Designing a nanobody against methylated-DNA--[protein]-cysteine S-methyltransferase

Target sequence: MKKLMHKINLHLRGEIQTYHEFKIDLCKETPFQQTTLLTTRKIPIGKTLSYQALAEKINSPKSCRAVGAALSQNPLPLIIPCHRIVSKKGIGGFTAELGIELKKYLLRLENHDI

Starting nanobody sequence: QVQLVESGGGLVQAGGSLRLSCAASGSSFSLFLWGWYRQAPGKQRELVAAIFGDVFTNYADSVKGRFTLSRDNAKNTVYLQMNSLKPEDTAVYYCNVGLLGRYWGQGTQVTVSS

Computed backbone of the complex, before any changes:
């Protein structure tokens, strides 16, 4: 708990972190949500996928809107890096709580020009 | 199982101030993202402010510069300092922890008279 909070604060201040050591519990999420979030967790720093590419990667290429919905319900931002999923036209949306400016910041920090 | 208790609401004249509190009890496993929301009669619930980690805050445009969100990690509590209150701030205020909005408090009424 305190270790994770510390890493989140470092990341938000500009020191990129990885979160692979933390066990996550998605038992409240549907199998589709779990697959979407766990696949998103594997996207490395400095890389992005489109919503469509993620849908294809989880073998549900017709589910692009459902992918977006699952990402908007991400319980663990940063640990599951939903900010690395972008639209084909640009950055895409983000949750109301975190907002598009934080998404832009995180992508710029991780060496993406948006 | 997290229980959230909002407090600090009341009746105040326009231009006045209130400080809302939201205390969490029970299992504290994902208290990294907190939000305050409000709902006026006949309107949809809207985000007022959110805090992620210790360093990121996001405010609705309608409250920027007037409201300040802070947290006390030792007490598992967040505070919303509301200054320069306006009648349009009248609503029931709810807090939430960022576990997909599943942990809501009962709300606290804020009424701003003109």
């Amino acid at each position: 708990m305190k270790k994770l909070m510390h890493k989140i604060n470092l990341h938000l201040r500009g020191e990129i972190q990885t979160y692979h050591e933390f066990k996550i519990d998605l038992c409240k999420e549907t199998p589709f949500q779990q697959t979407t979030l766990l696949t998103t967790r594997k996207i490395p720093i400095g890389k992005t996928l489109s919503y469509q590419a993620l849908a294809e990667k989880i073998n549900s290429p017709k589910s692009c809107r459902a992918v977006g919905a699952a990402l908007s319900q991400n319980p663990l931002p940063l640990i599951i890096p939903c900010h690395r999923i972008v639209s084909k036209k640009g950055i895409g949306g983000f949750t109301a709580e975190l907002g598009i400016e934080l998404k832009k910041y995180l992508l710029r920090l991780e060496n993406h020009d948006i | 199982q997290v229980q959230l208790v909002e407090s600090g609401g009341g009746l105040v004249q326009a231009g006045g101030s209130l400080r809302l509190s939201c205390a969490a009890s029970g299992s504290s496993f994902s208290l990294f993202l907190w939000g305050w929301y409000r709902q006026a009669p006949g309107k949809q619930r809207e985000l007022v402010a959110a805090i992620f980690g210790d360093v990121f805050t996001n405010y609705a445009d309608s409250v920027k510069g007037r409201f300040t969100l802070s947290r006390d990690n030792a007490k598992n509590t967040v505070y919303l300092q509301m200054n320069s209150l306006k009648p349009e701030d009248t609503a029931v205020y709810y807090c939430n922890v960022g576990l997909l909005g599943r942990y809501w408090g009962q709300g606290t009424q804020v009424t701003v008279s003109s």

The target is the DNA repair protein methylated-DNA--[protein]-cysteine S-methyltransferase. The site includes a helix bearing Met5, Ile8, Asn9 and Leu12, a loop from Asn74 to Leu78, and another from Thr95 to Leu98, with Leu102 nearby. The target's Asp25, Lys28, Glu29 and Glu97 bring charge to this surface.

The binder meets it with three variable loops, CDR1 to CDR3, and part of its framework. All structures and outcomes here are computed, not measured. Every edit is to the binder, and each variant is compared with the running best, initially the starting design.

Q: In CDR1, Phe32 lies against target Met1, Leu4, Met5 and Ile8, and Leu33 against target Leu98. What do p.Phe32Tyr and p.Leu33Val do?

A: The variant is predicted to bind more tightly and becomes the running best. Tyr32 keeps most of the helix contacts, reaches target Ile79 and hydrogen-bonds to the backbone of target Leu76 and Pro77, while Val33 meets Pro77. The added hydroxyl may anchor the ring, though either edit could contribute.

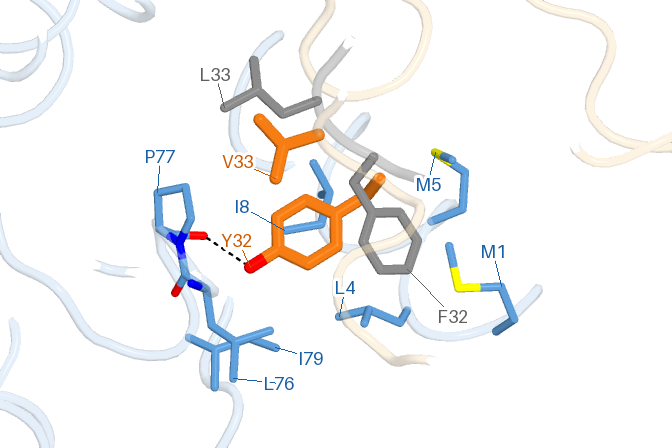
The edits p.Phe32Tyr and p.Leu33Val, with old side chains gray, new ones orange, and target residues including Ile8, Leu76 and Pro77 blue. The close-ups each come from a single predicted structure, whose polar contacts are dashed; the discussion ignores those that don't recur across predictions.

Q: Asp54 in CDR2 hydrogen-bonds to target Asn9, while Gly101 in CDR3 has no lasting contact. How do p.Asp54Gln and p.Gly101Pro fare?

A: Predicted affinity is lower. Gln54 preserves the bonds to Asn9 and Pro101 finds no partner, so their contacts do not explain the drop. Proline may restrict the loop's shape.

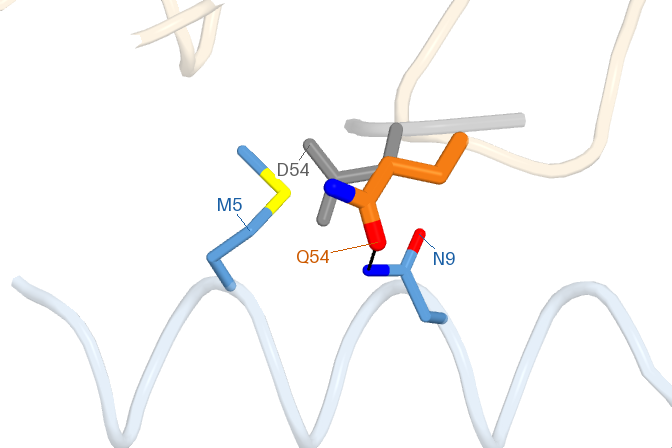
The edit p.Asp54Gln beside target Met5 and Asn9.

Q: Phe56 in CDR2 rests on target Leu98 and Leu102, and Leu100 in CDR3 grazes target Glu97. What follows from p.Phe56Tyr and p.Leu100His?

A: Predicted affinity is about the same, and the running best stays. Tyr56 adds a hydrogen bond to the backbone of Leu98, while His100 remains marginal. The bond may only repay the cost of taking a hydroxyl out of water.

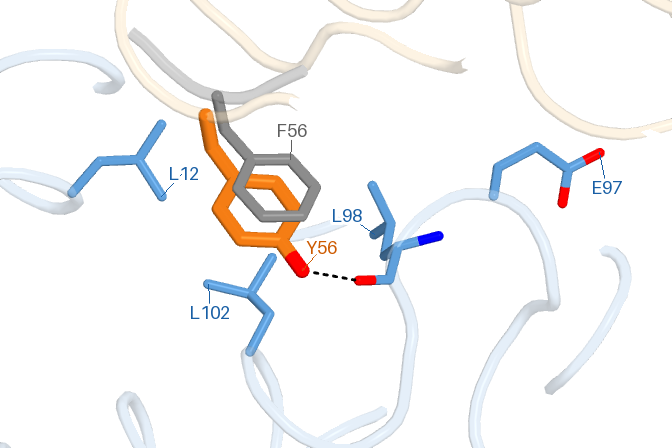
The edit p.Phe56Tyr near target Leu98 and Leu102.

Q: Tyr32 bridges the target's helix and its Leu76 and Pro77, and Gly98 in CDR3 skims target Asn74 and Pro75. What about p.Tyr32Glu with p.Gly98Met?

A: The pair is expected to hurt. Met98 reaches target Pro77, but Glu32 retains only target Ile8. A charged carboxylate is probably a poor substitute for a ring on this nonpolar patch.

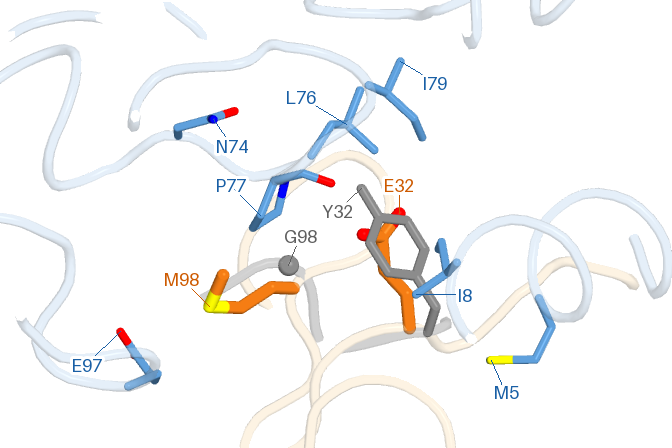
The edits p.Tyr32Glu and p.Gly98Met among target Ile8, Asn74 and Pro77.

Q: In CDR3, Arg102 forms a salt bridge with target Glu29, bonds to the backbone of target Asp25 and touches target Pro75. Tyr103 brushes target Lys28. What happens with p.Arg102Ser and p.Tyr103Ala?

A: This is a poorer predicted binder. Ser102 only just reaches Pro75, and Ala103 has no stable contact. Losing arginine's reach and positive charge is a plausible cause, though the edits are not separated.

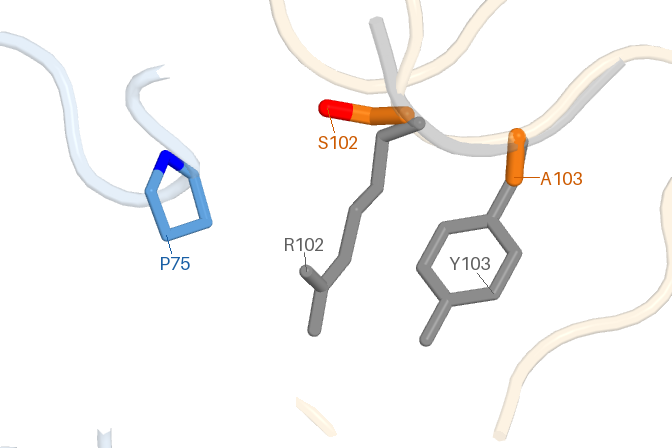
The edits p.Arg102Ser and p.Tyr103Ala near target Pro75, with the old binder overlaid on the new pose.

Q: In CDR2, Gly53 lightly touches target Met5, Ile8, Asn9 and Leu12, and Asp54 bonds to Asn9. What comes of p.Gly53Leu and p.Asp54Thr?

A: The variant is far inferior by the score. It cannot be placed reliably on the target, so there are no new contacts to interpret. Leucine may be too bulky this close to the helix.

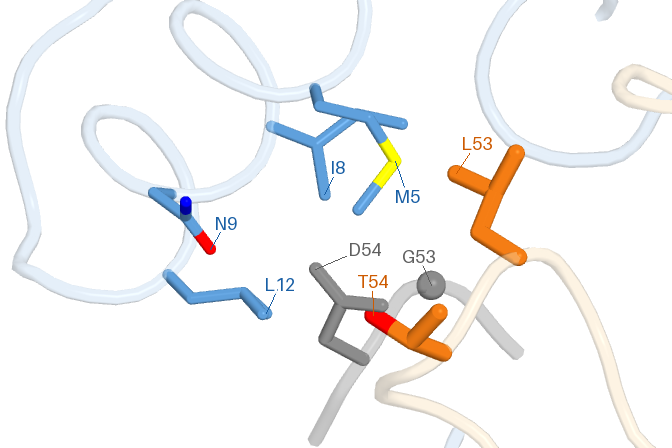
The edits p.Gly53Leu and p.Asp54Thr with target Met5, Ile8, Asn9 and Leu12.

Q: In CDR1, Leu31 grazes target Met1 and Met5, while Tyr32 bonds to target Leu76 and Pro77. How do p.Leu31Ile and p.Tyr32Ser compare?

A: The variant is predicted to bind more weakly. Ile31 stays peripheral, and Ser32 makes only faint contacts, without the backbone bonds. Serine seems too short to replace tyrosine, despite having a hydroxyl.

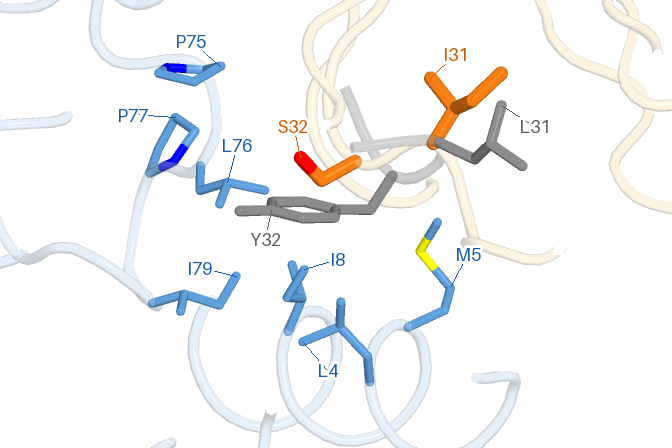
The edits p.Leu31Ile and p.Tyr32Ser near target Met5, Ile8 and Pro77.

Q: Binder Leu31 and Leu100 make only glancing contacts, the former with target Met1 and Met5, the latter with target Glu97. What do p.Leu31Gly and p.Leu100His bring?

A: Predicted affinity is higher, and both edits enter the running best. Gly31 lies lightly against target Leu4, Ile8 and Pro75 to Pro77. Binder Ser30, Val33 and Arg102 gain target Met5, Leu98 and Lys28 respectively, while Tyr32 now rests mainly on target Leu76. Glycine may let CDR1 settle differently. The earlier neutral variant containing His100 points toward Gly31, without isolating it.

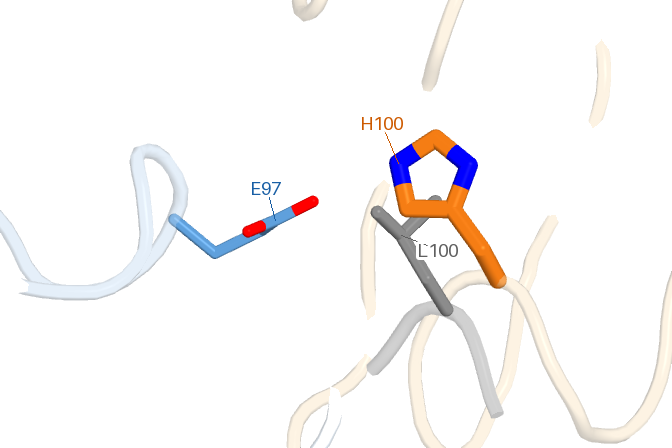
The edit p.Leu100His beside target Glu97.

Q: Tyr32 touches target Leu76, and Phe52 in CDR2 nestles among target Ile8, Leu12, Pro77, Leu78 and Leu98. What is the effect of p.Tyr32Ser and p.Phe52Gln?

A: Predicted affinity is much lower. Gln52 bonds to the backbone of Pro77 but loses the ring's packing, and Ser32 hardly reaches the target. A polar bond probably cannot make up for the lost hydrophobic contact.

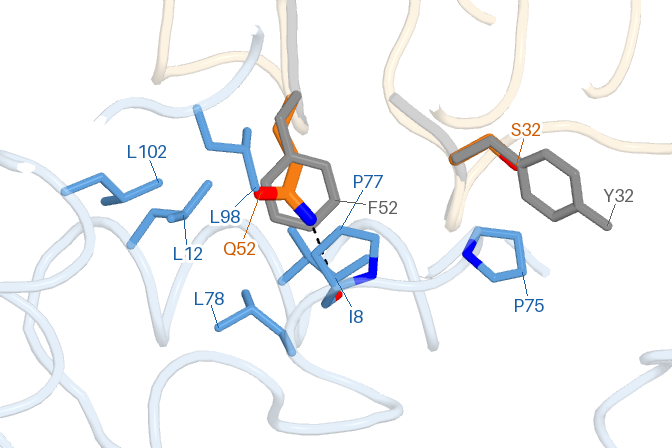
The edits p.Tyr32Ser and p.Phe52Gln among target Ile8, Leu12, Pro77 and Leu98.

Q: With Tyr32 still on target Leu76 and Phe52 in that hydrophobic cluster, what do p.Tyr32Phe and p.Phe52Thr do?

A: They are expected to hurt greatly. The binder shifts, with Phe32 against target Met5, Ile8 and Pro77, and Thr52 against target Leu12 and Leu102. Threonine may be too small to hold the original seating.

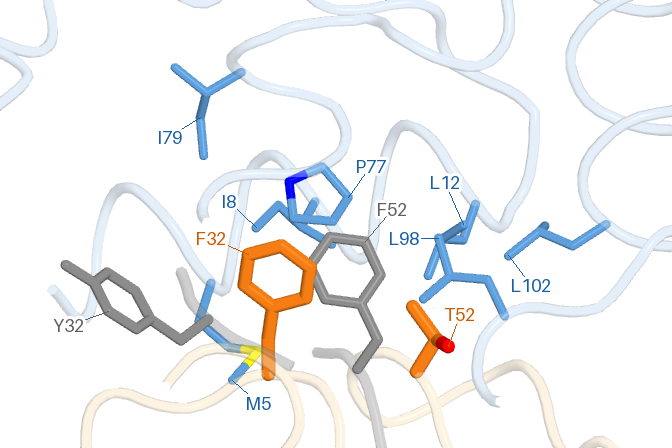
The edits p.Tyr32Phe and p.Phe52Thr near target Ile8, Leu12, Pro77 and Leu102.

Q: In CDR1, Ser30 contacts target Met5, and Gly31 skims the target's helix and Pro75 loop. How do p.Ser30Gly and p.Gly31Lys turn out?

A: The result is a much poorer predicted binder. Gly30 grazes target Leu76, Lys31 meets target Met1, and binder Val33 loses target Pro77 and Leu98. A long side chain at position 31 may unsettle the loop.

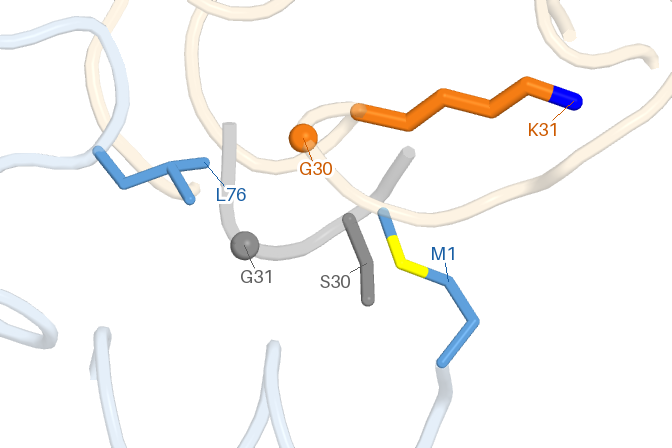
The edits p.Ser30Gly and p.Gly31Lys near target Met1 and Leu76, with the old binder overlaid on the new pose.

Q: Gly53 sits close to the target's helix, and Tyr103 now leans on target Lys28. What follows from p.Gly53Asn and p.Tyr103Leu?

A: The variant is predicted to bind much more weakly. Asn53 hydrogen-bonds to target Met5 and Asn9, but binder Asp54 loses its backbone bond to Asn9, and Leu103 disengages. The new contacts at position 53 may reflect crowding more than fit.

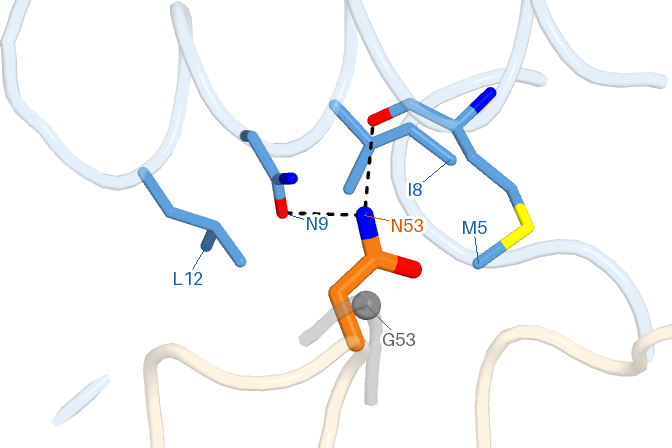
The edit p.Gly53Asn against target Met5, Ile8, Asn9 and Leu12.

Q: Phe52 occupies the hydrophobic cluster, and Val55, also in CDR2, touches target Leu12. What about p.Phe52Met with p.Val55Thr?

A: Predicted affinity is lower. Met52 keeps the cluster contacts except target Ile8, and Thr55 loses Leu12. The drop is milder than in the Gln52 and Thr52 variants, suggesting that nonpolar bulk matters, although the accompanying edits differ.

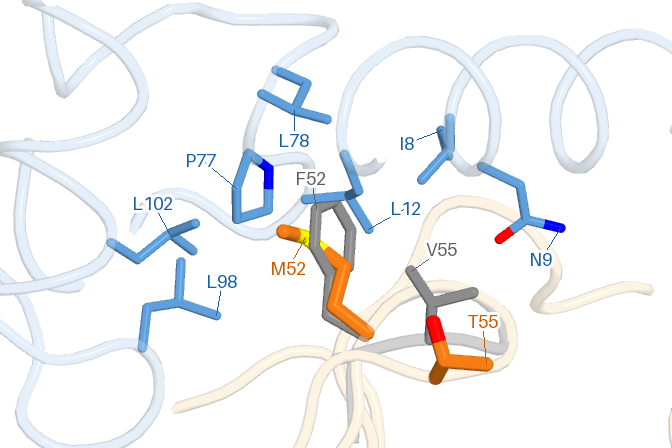
The edits p.Phe52Met and p.Val55Thr among target Ile8, Leu12, Leu78 and Leu98.

Q: Gly31 lightly touches the target's helix and Pro75 loop, while Leu99 in CDR3 contacts target Gln73 and Glu97. What do p.Gly31Ser and p.Leu99Met yield?

A: This variant is inferior by the score. Met99 spreads over target Pro77, Thr95, Glu97 and Leu98, but Ser31 only brushes target Met1. The contacts gained by binder Ser30, Val33 and Arg102 when Gly31 arrived disappear, so even a small side chain here may alter the fit.

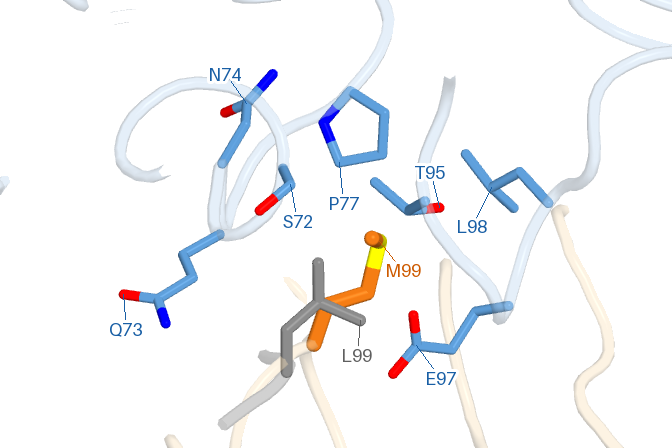
The edit p.Leu99Met near target Pro77, Thr95, Glu97 and Leu98.

Q: Phe52 lies in the cluster around target Leu78, and Leu99 against target Gln73 and Glu97. How do p.Phe52Gln and p.Leu99His fare?

A: Predicted affinity is far lower. His99 makes broad contact, including hydrogen bonds to target Asn74 and Glu97. Gln52 keeps target Ile8 and Leu12 and bonds to the backbone of target Pro77, but loses target Leu78 and Leu98. The missing ring again seems the likelier cause.

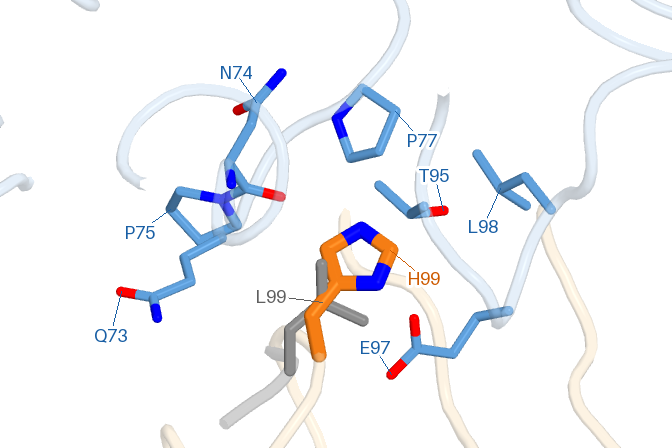
The edit p.Leu99His among target Asn74, Pro77 and Glu97.

Q: Ser28 in CDR1 has no regular partner, while Leu99 touches target Gln73 and Glu97. What happens with p.Ser28Lys and p.Leu99Val?

A: Predicted binding is essentially unchanged, and neither edit is kept. Lys28 stays free, Val99 meets target Thr95, and the backbone of binder His100 bonds to Glu97. These contacts may offset those lost with leucine.

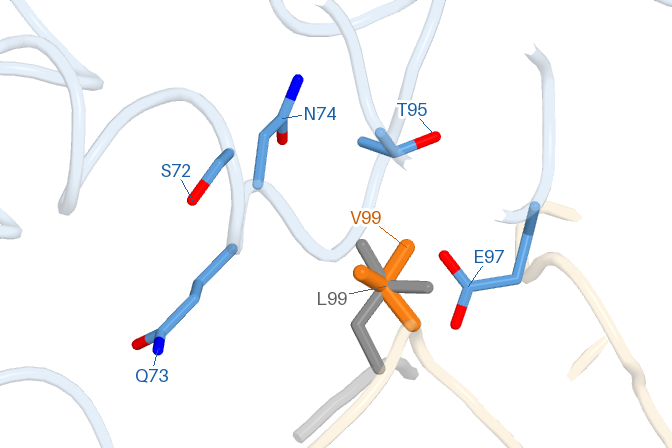
The edit p.Leu99Val near target Gln73, Thr95 and Glu97.

Q: Val33 contacts target Pro77, Glu97 and Leu98, while Asp54 touches target Met5 and bonds to target Asn9. What comes of p.Val33His and p.Asp54Ala?

A: The pair is expected to hurt badly. His33 loses Pro77, and Ala54 keeps only the backbone bond to Asn9. Extra polar bulk at 33, the missing side-chain bond at 54, or both could be responsible.

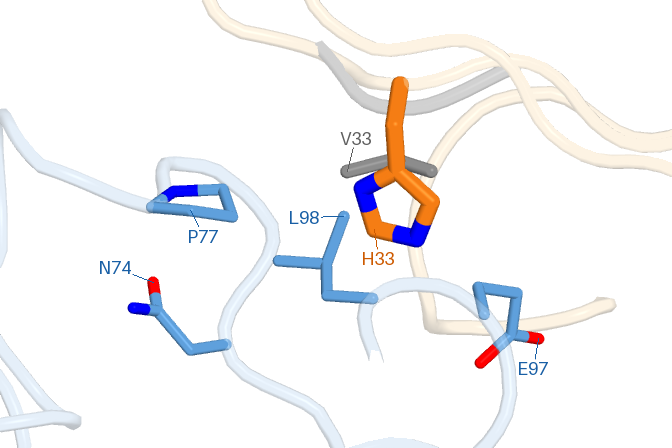
The edit p.Val33His beside target Pro77, Glu97 and Leu98.

Q: Ser28 makes no lasting contact, and Ser30 rests on target Met5. What is the effect of p.Ser28Val and p.Ser30Tyr?

A: The variant is predicted to bind more weakly. Val28 grazes target Met1, and Tyr30 reaches target Leu76 and bonds to the backbone of target Asp25. Binder Phe29 gains contacts, but Val33 loses target Pro77 and Leu98, suggesting that CDR1 rearranges at the expense of the central patch.

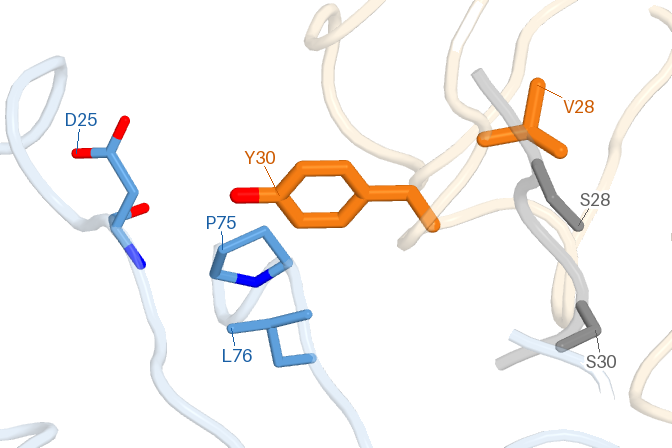
The edits p.Ser28Val and p.Ser30Tyr near target Asp25, Pro75 and Leu76, with the old binder overlaid on the new pose.

Q: Tyr32 touches target Leu76, and Arg102 engages target Asp25, Lys28, Glu29 and Pro75. What do p.Tyr32Ile and p.Arg102Gly do?

A: They give a poorer predicted binder. Ile32 lies on target Leu4, Met5 and Ile8, while Gly102 holds none of arginine's contacts. The added helix packing probably falls short of replacing what is lost, including the salt bridge.

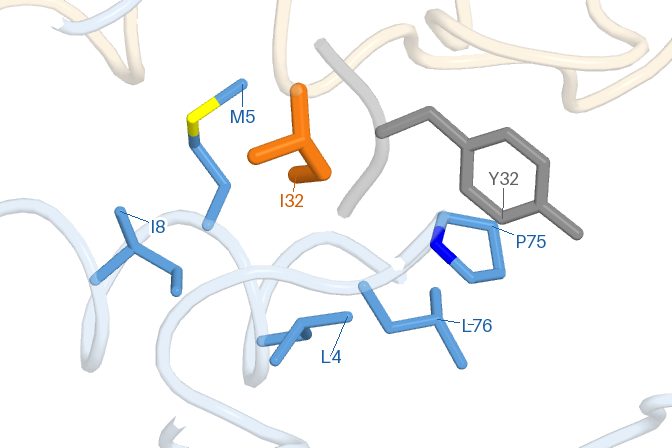
The edit p.Tyr32Ile near target Leu4, Met5, Ile8 and Leu76.

The best design overall carries p.Leu31Gly, p.Phe32Tyr, p.Leu33Val and p.Leu100His. It is predicted to bind much more tightly than the starting nanobody, and its interface is modelled with confidence.

Final nanobody sequence: QVQLVESGGGLVQAGGSLRLSCAASGSSFSGYVWGWYRQAPGKQRELVAAIFGDVFTNYADSVKGRFTLSRDNAKNTVYLQMNSLKPEDTAVYYCNVGLHGRYWGQGTQVTVSS

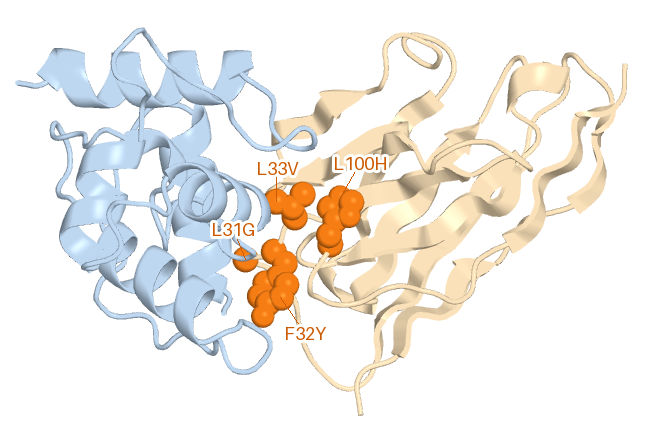
The final complex, with the target pale blue, the binder pale orange and side chains that differ from the start as orange spheres.

Because the edits come in pairs, what this target wants at any one position remains an inference. The predictions most consistently favor a large hydrophobic residue at binder position 52, with phenylalanine spanning target Ile8, Leu12, Pro77, Leu78 and Leu98. Nonpolar Val55 and Phe56 extend the binder's side of that patch. Beside the target's helix, the predictions favor tiny Gly53, followed by Asp54 bonding to target Asn9.

In CDR1 they favor small Ser30, flexible Gly31, aromatic Tyr32 and compact, nonpolar Val33. In CDR3 they favor long, positive Arg102 facing target Glu29, with Tyr103 against target Lys28. The binder's Tyr37, Leu47, Ala50 and Asn58 surround target Glu97, though no variant tests them, and positions 28, 99 and 100 appear to allow some variation.

The predictions argue against side chains at binder positions 31 and 53, small or charged replacements at 32, polar ones at 52, and shortening Arg102. New hydrogen bonds elsewhere are not expected to compensate for a disrupted hydrophobic center.